The target is a protease inhibitor from Saccharopolyspora.

Target sequence: MTATRLIGHIASAALLTTAAALVPLAAGAATMPEVAASSLNLTVTGQPGTAQFRSAVLTCEPTGGTHPNAPAACENLTGVNGDFQELTKEPAPAMCTLDLKQVTLRATGTWRGKPVNFEREFANVCVAKSHTGEVFSF

Starting binder sequence: NEKRKEREKKLEKVLRRLYPNGKYPLEHSPEQKEKMKNMSKDEKIEFRIKYALVLINITIKNLKQELKETKDEKEKEKIKKKIKEFEELKKELQ

Predicted starting complex, target first:
């Protein structure tokens, strides 16, 4: 005759179904540092016997590296989609002297996944800059 | 001298090919001007020719480098024609 105790047991069965629906997916949007889309090793070499050598690393998208004016260099290259032959095709107007202090400019690496292997000689740094803008200005 | 006039004409032909838009470089440095200060007219022309020959050599070197970088056969043939053109201009100027 203690049948009145029984009703409390049934209520416990209903609470099981909700736990799975409330798992928050905190897929943390911790953005991983992105590898730059473009990475270039740049060198400026003087004539043999002069010991003139300068180098820089340039990254673009995002802008960076050791280049002292990476934003301007990246803008110059973006304007020609990383095509160094197109970059150097036509000089910008400049008042350069005719001094023969020849320099060799080199670029190796990648531009947006495409390999870059570029080398050009110029009569002097002023002429080189007229063709390359800020890209080799370090 | 008539030889000077002929050599000046060849120099101008080379300079027009190197700089078809006439943009530059047209100004001697102070150091070059000092070297030229006491040169005769004939000596000044030969000094400028020596400079132009260096520019032609740089141009040929750069074209040969571009040829190595180029894969398209049609573009390679255009570069080879430019190299031949500058080699002939060099020969005429020498």
């Amino acid at each position: 005759m203690t049948a009145t105790r029984l009703i409390g047991h049934i209520a416990s069965a209903a609470l099981l179904t909700t736990a799975a629906a409330l798992v928050p997916l905190a897929a943390g949007a911790a953005t991983m540092p992105e590898v730059a889309a473009s990475s270039l090793n740049l060198t400026v070499t003087g004539q043999p016997g002069t010991a003139q050598f300068r180098s820089a690393v340039l990254t673009c998208e995002p802008t960076g590296g050791t280049h002292p004016n990476a934003p301007a260099a990246c803008e110059n290259l973006t304007g020609v989609n990383g095509d160094f032959q197109e970059l150097t095709k036509e000089p910008a107007p400049a008042m350069c002297t005719l001094d023969l202090k020849q320099v060799t400019l080199r670029a190796t690496g990648t531009w947006r996944g495409k390999p870059v292997n570029f080398e050009r000689e110029f009569a002097n740094v002023c002429v080189a800059k007229s063709h390359t803008g800020e890209v080799f200005s370090f | 001298n008539e030889k000077r006039k002929e050599r000046e004409k060849k120099l101008e032909k080379v300079l027009r090919r190197l700089y078809p838009n006439g943009k530059y470089p047209l100004e001697h440095s102070p150091e070059q001007k000092e070297k030229m200060k006491n040169m005769s007219k004939d000596e000044k022309i030969e000094f400028r020719i020596k400079y132009a020959l260096v520019l032609i050599n740089i141009t040929i070197k750069n074209l040969k480098q571009e040829l190595k970088e180029t894969k398209d056969e049609k573009e390679k043939e255009k570069i080879k024609k430019k190299i031949k053109e500058f080699e002939e201009l060099k020969k005429e100027l020498q």

All structures here were computed, and every verdict on binding is a prediction from a modeled interface rather than a measurement.

## Variant 1: Q65E

Q65, in the binder's third helix, lay against target E119. The predicted binding outlook for Q65E was neutral, so the starting design remained the parent sequence. The glutamate kept the contact but put two negative charges close together. Any repulsion was apparently mild, perhaps because water could screen it.

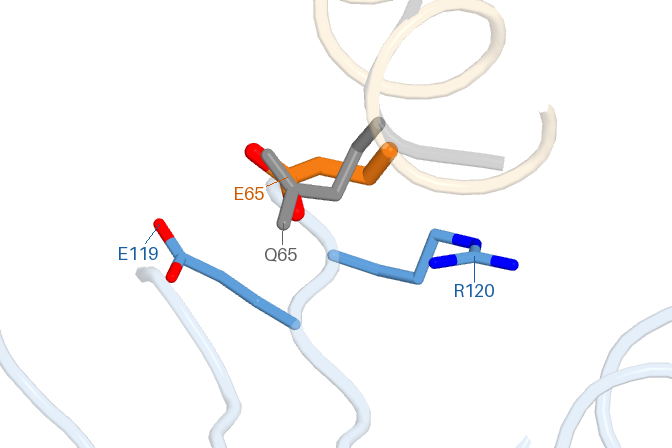
Q65E beside target E119 and R120, with the old side chain gray, the new one orange and target residues blue. Dashes in these pictures mark polar contacts in a single prediction; the description keeps to bonds found in a majority of the models.

## Variant 2: Q32A

Binder Q32, in the second helix, touched target L98 and hydrogen-bonded to its backbone. Q32A was likely detrimental to binding relative to the parent sequence, and was dropped. Alanine made no lasting contact, and binder E27 and H28 also lost hold of L98. The glutamine may therefore have helped seat the neighboring loop.

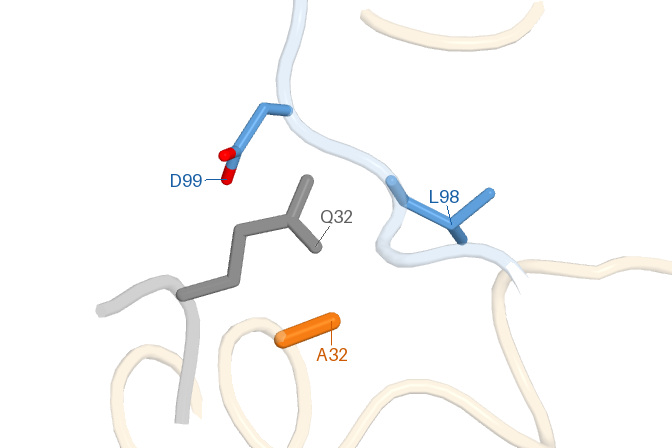
Q32A near target L98 and D99.

## Variant 3: E27T and I58T

The backbone of binder loop residue E27 hydrogen-bonded to that of target L98, while I58, in the third helix, rested against target Q102, E121 and A123. For this variant, predicted binding strength shrank sharply, and it was discarded. The binder could not be placed reliably, leaving no new contacts to interpret. Threonine might have strained the loop or covered the target poorly at 58; the pair did not separate these possibilities.

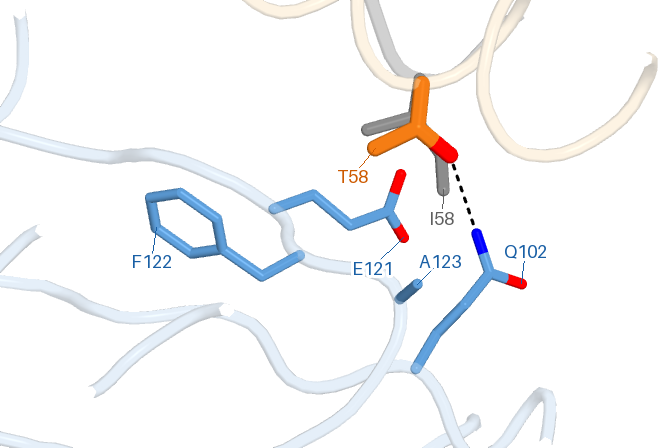
I58T with target Q102, E121, F122 and A123.

## Variant 4: G22K and H28Y

Both mutations fell in the binder's loop, where G22 made no consistent contact and H28 leaned on target L98. With both applied, binding was presumably enhanced, and this became the parent sequence. K22 stayed clear of the target, Y28 kept the L98 contact and binder L26 joined it, although I58 lost target Q102. A larger ring may have enclosed the leucine better, but replacing glycine could also have reshaped the loop.

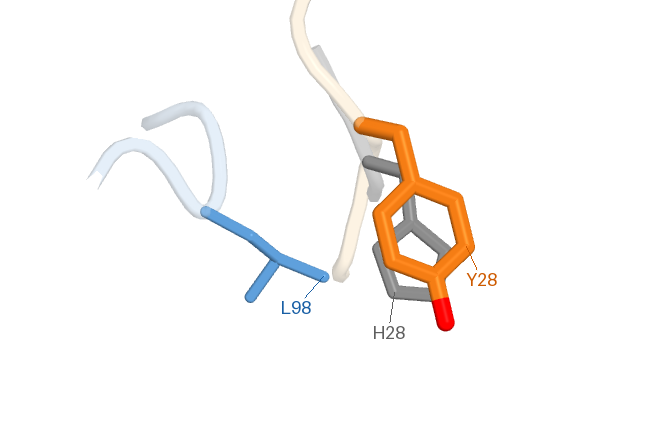
H28Y beside target L98.

## Variant 5: I56L and Q65I

In the binder's third helix, I56 lay outside the interface and Q65 touched target E119. The binder bearing I56L and Q65I was predicted to engage the target less tightly than the parent sequence, and was set aside. L56 made no contact, and I65 still met E119. A purely nonpolar side chain may be a poor neighbor for that carboxylate, though its effect was not isolated.

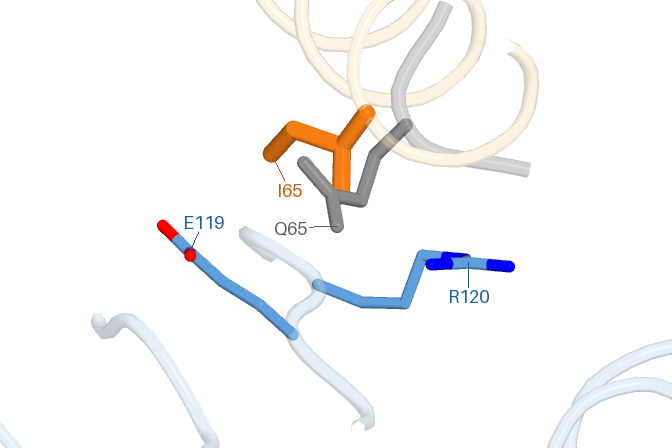
Q65I near target E119 and R120.

## Variant 6: E69K

Binder E69, late in the third helix, hydrogen-bonded to target Q85 and formed a salt bridge with target R120. The computed outlook for E69K was negative, and glutamate stayed. Lysine turned to target N117, touching it and bonding to its backbone, while binder Q65 lost target E119. The new bond probably could not repay the loss of both original partners.

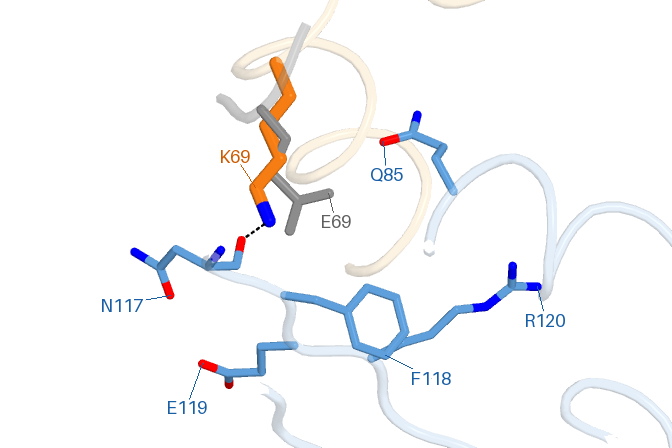
E69K with target Q85, N117, F118, E119 and R120.

## Variant 7: S29E

Binder S29, in the loop, hydrogen-bonded to target D99. S29E was likely detrimental to binding and was not kept. The glutamate bonded to target T97 and touched both T97 and D99, bringing like charges together. Binder Q32 also lost its bond to the target L98 backbone. Extra length and charge repulsion may both have unsettled this patch.

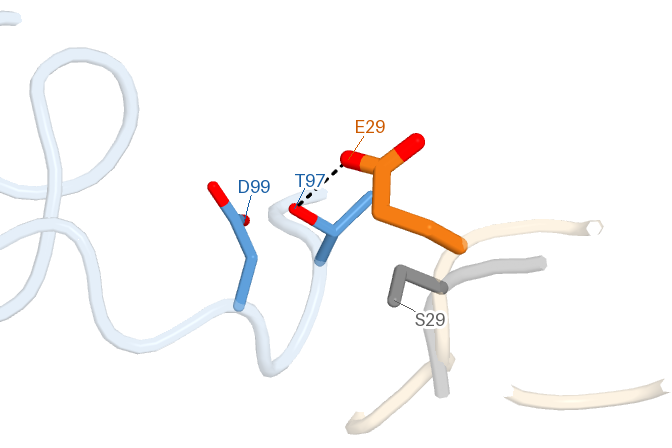
S29E beside target T97 and D99.

## Variant 8: S29T

This mutation replaced the same binder serine, the partner of target D99. For S29T, predicted binding strength persisted, and the parent sequence stood. Threonine touched target T97 and D99 without the hydrogen bond. Meanwhile, binder Y24 reached target V127, and the binder E27 backbone bonded to that of target C96. A small, uncharged residue seemed to fit, with these gains perhaps offsetting the lost bond.

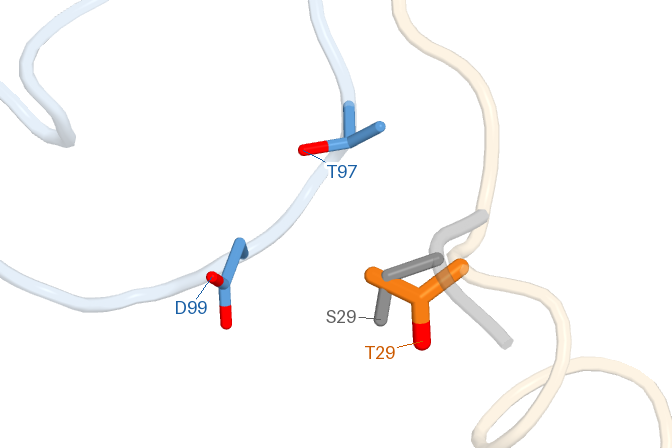
S29T beside target T97 and D99.

## Variant 9: Q32M and Y51K

Binder Q32 and Y51, the latter in the third helix, each touched target L98 and bonded to its backbone; Y51 also met target L100. With Q32M and Y51K applied, binding was presumably maintained, and neither was adopted.

M32 only grazed target D99, and K51 retained just L100. Binder Q65 lost target E119, and E69 lost its bond to target Q85. However, binder Y19 reached L98, while K23 touched target P91 and formed a backbone bond with target A94. These additions may have compensated, showing that the side-chain bonds to L98 were not indispensable in the model.

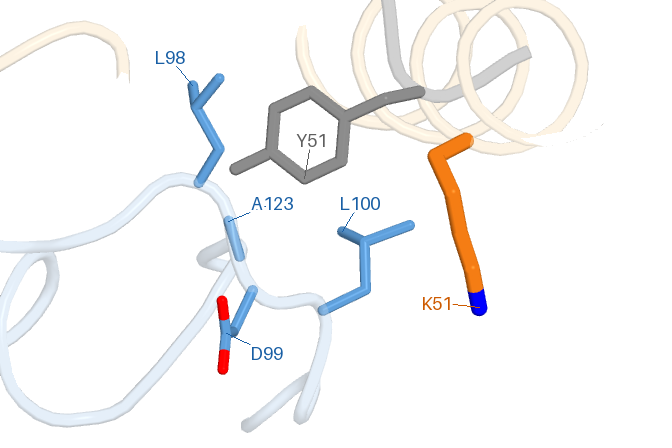
Y51K with target L98, D99, L100 and A123.

## Variant 10: Y24R and E27R

In the binder's loop, Y24 brushed target P91, V127, S130 and H131, and E27 made its backbone bond with target L98. The binder bearing both arginines was expected to engage the target about as tightly as the parent sequence, which was retained. R24 hydrogen-bonded to S130, and R27 touched target M95 while preserving the L98 bond. That bond uses main-chain atoms, which probably explains why it survived a charge reversal.

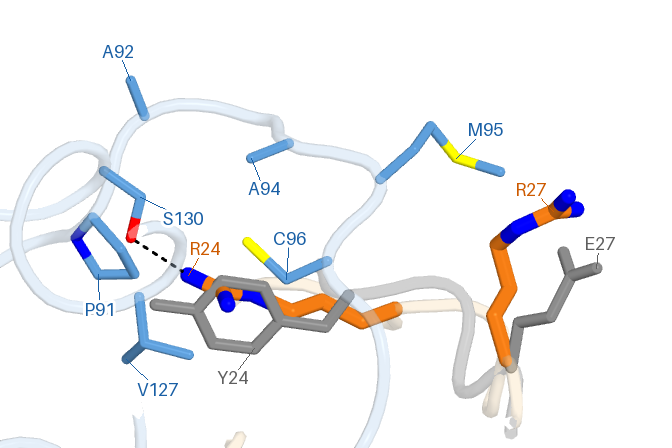
E27R and Y24R near target residues including M95, C96, V127 and S130.

## Variant 11: S29Q and Y51F

Binder S29 bonded to target D99, while Y51 contacted target L98 and L100 and bonded to the L98 backbone. The predicted outlook for S29Q with Y51F was strongly negative, and both were rejected. Q29 bonded to target T97 instead, still touching D99, and binder I58 regained target Q102. F51 kept both leucine contacts but had no hydroxyl to donate a bond. Losing both original polar links could explain the decline.

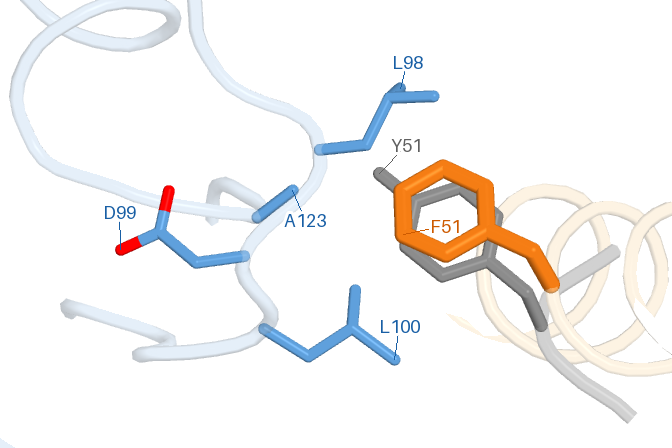
Y51F with target L98, D99, L100 and A123.

## Variant 12: P25M

Binder P25, in the loop, rested on target M95. P25M was likely neutral for binding and was not carried forward. Methionine only skimmed target A94, C96 and T97, suggesting that neither proline's rigidity nor its contact was essential.

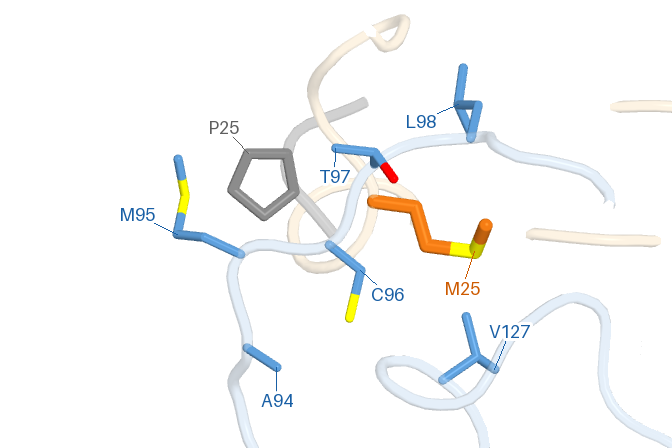
P25M near target A94 through L98 and V127.

## Variant 13: K23Y and Y51F

Binder loop residue K23 had no regular target partner, whereas Y51 met target L98 and L100 and bonded to the L98 backbone. For this variant, computed binding strength shrank greatly, so the parent sequence stayed. Y23 remained out of contact. F51 touched L98, D99 and L100 without a hydrogen bond, and binder S29 lost its bond to target D99.

Two large declines now shared Y51F, although it was never tested alone. Since lysine had been tolerated without the bond, the trouble may have been a wholly nonpolar ring beside polar target atoms.

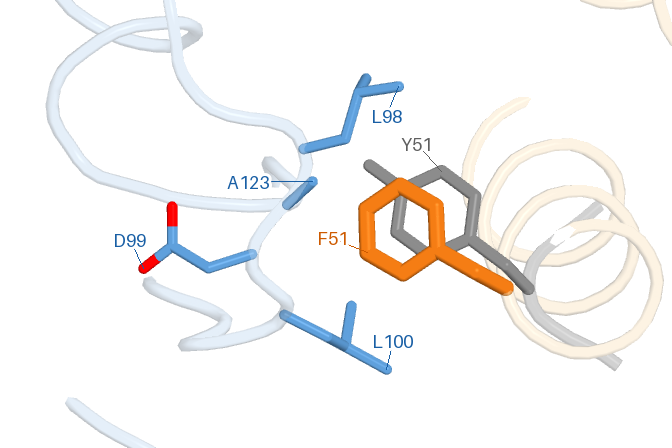
Y51F with target L98, D99, L100 and A123.

## Variant 14: Q32N and Q65R

Binder Q32 touched target L98 and bonded to its backbone, and Q65 lay against target E119. With Q32N and Q65R applied, binding was presumably much reduced, and the pair was abandoned. N32 made only glancing contact with target L98 and D99, plausibly because asparagine is one carbon shorter. R65 formed a salt bridge with E119 and binder I58 regained target Q102, but E69 lost its bond to target Q85. A new salt bridge thus did not guarantee a better prediction.

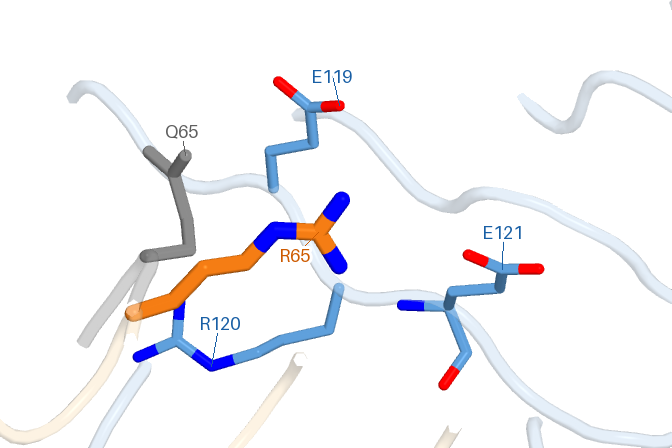
Q65R near target E119, R120 and E121.

## Variant 15: Q32Y and I58V

Binder Q32 held target L98 through its side chain, and I58 covered target E121 and A123. The binder bearing Q32Y and I58V was predicted to engage the target far less tightly, and was discarded. Y32 shifted to target D99 and bonded to the target L100 backbone, while V58 reached only E121. The binder S29 backbone bonded to D99, and Q65 lost target E119. Either the bulky ring or the shorter valine could have spoiled the fit.

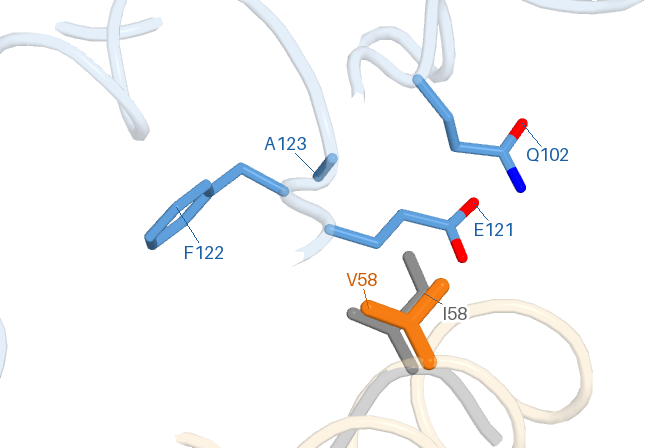
I58V with target Q102, E121, F122 and A123.

## Variant 16: L26G

Binder L26, in the loop, sat against target L98. The modeled outlook for L26G was positive, and it entered the parent sequence. Glycine made only faint contact with target C96 and L98, so the contacts did not explain the gain. Its backbone freedom may have let the loop settle more comfortably.

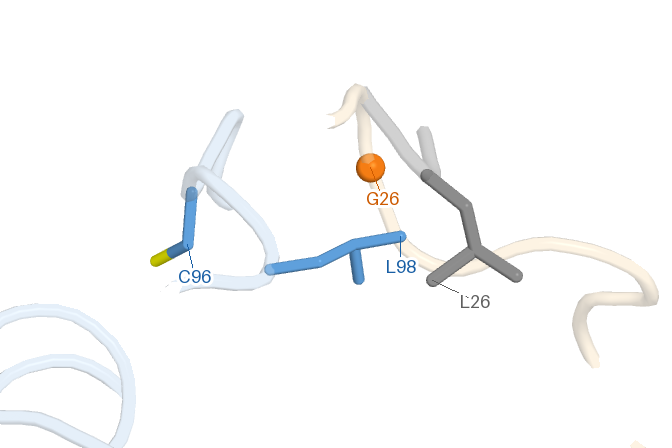
L26G near target C96 and L98.

## Variant 17: Y51R and I56L

Binder Y51 touched target L98 and L100 and bonded to the L98 backbone, while I56 lay away from the target. Y51R with I56L was likely beneficial for binding, and both were kept.

R51 preserved all of tyrosine's contacts, and L56 made none. Binder E27 gained a backbone bond to target C96, Q32 touched target D99 and E66 touched target Q85, although I58 lost target A123. Arginine probably suited the site because its carbon chain can lie against leucines while its tip donates hydrogen bonds. I56L had also appeared in a variant predicted to be weaker, which pointed toward Y51R without isolating it.

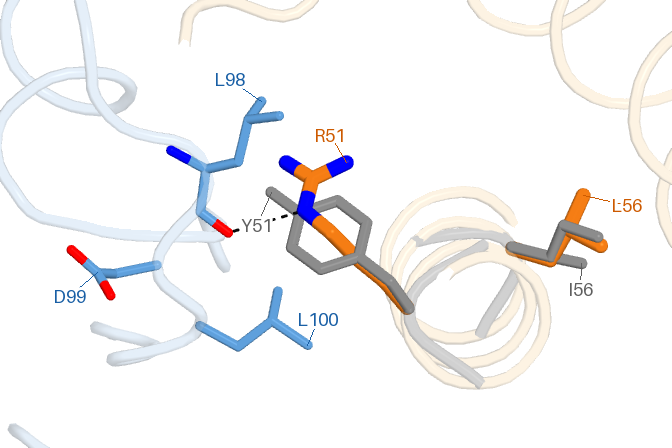
Y51R and I56L with target L98, D99 and L100.

## What the predictions favor

The best design carried G22K, L26G, H28Y, Y51R and I56L. It was predicted to bind far better than the starting design, with a confidently modeled interface.

Final binder sequence: NEKRKEREKKLEKVLRRLYPNKKYPGEYSPEQKEKMKNMSKDEKIEFRIKRALVLLNITIKNLKQELKETKDEKEKEKIKKKIKEFEELKKELQ

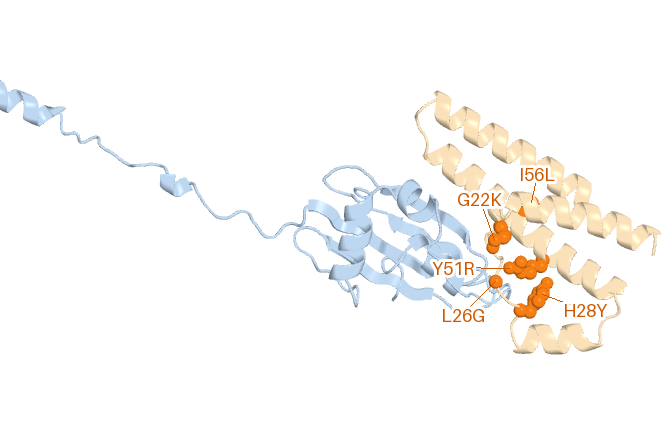
The final complex, with the target pale blue, the binder pale orange and side chains that differ from the start as orange spheres.

The predictions favor a binder that surrounds target L98 and satisfies the nearby backbone. Binder P25 and Y28 supplied nonpolar cover, the E27 main chain paired with target C96 and L98, and Q32 and R51 reached in with long hydrogen-bond donors. R51 and V54 covered target L100. The models prefer glycine to leucine at binder position 26, and a small, uncharged residue at 29, beside target D99.

Along the third helix, they favor matching the target's polar strand. Binder I58 lay against target E121, K61 formed a salt bridge with it and N62 bonded to its backbone, although the last two were never varied. An acidic residue at binder 69 suited target R120 and Q85, while 65 accepted glutamine or glutamate.

The predictions argue against alanine at binder position 32, glutamate at 29 and lysine at 69. With less certainty, because these came only in pairs, they also disfavor phenylalanine at 51, asparagine or tyrosine at 32, and smaller side chains at 58.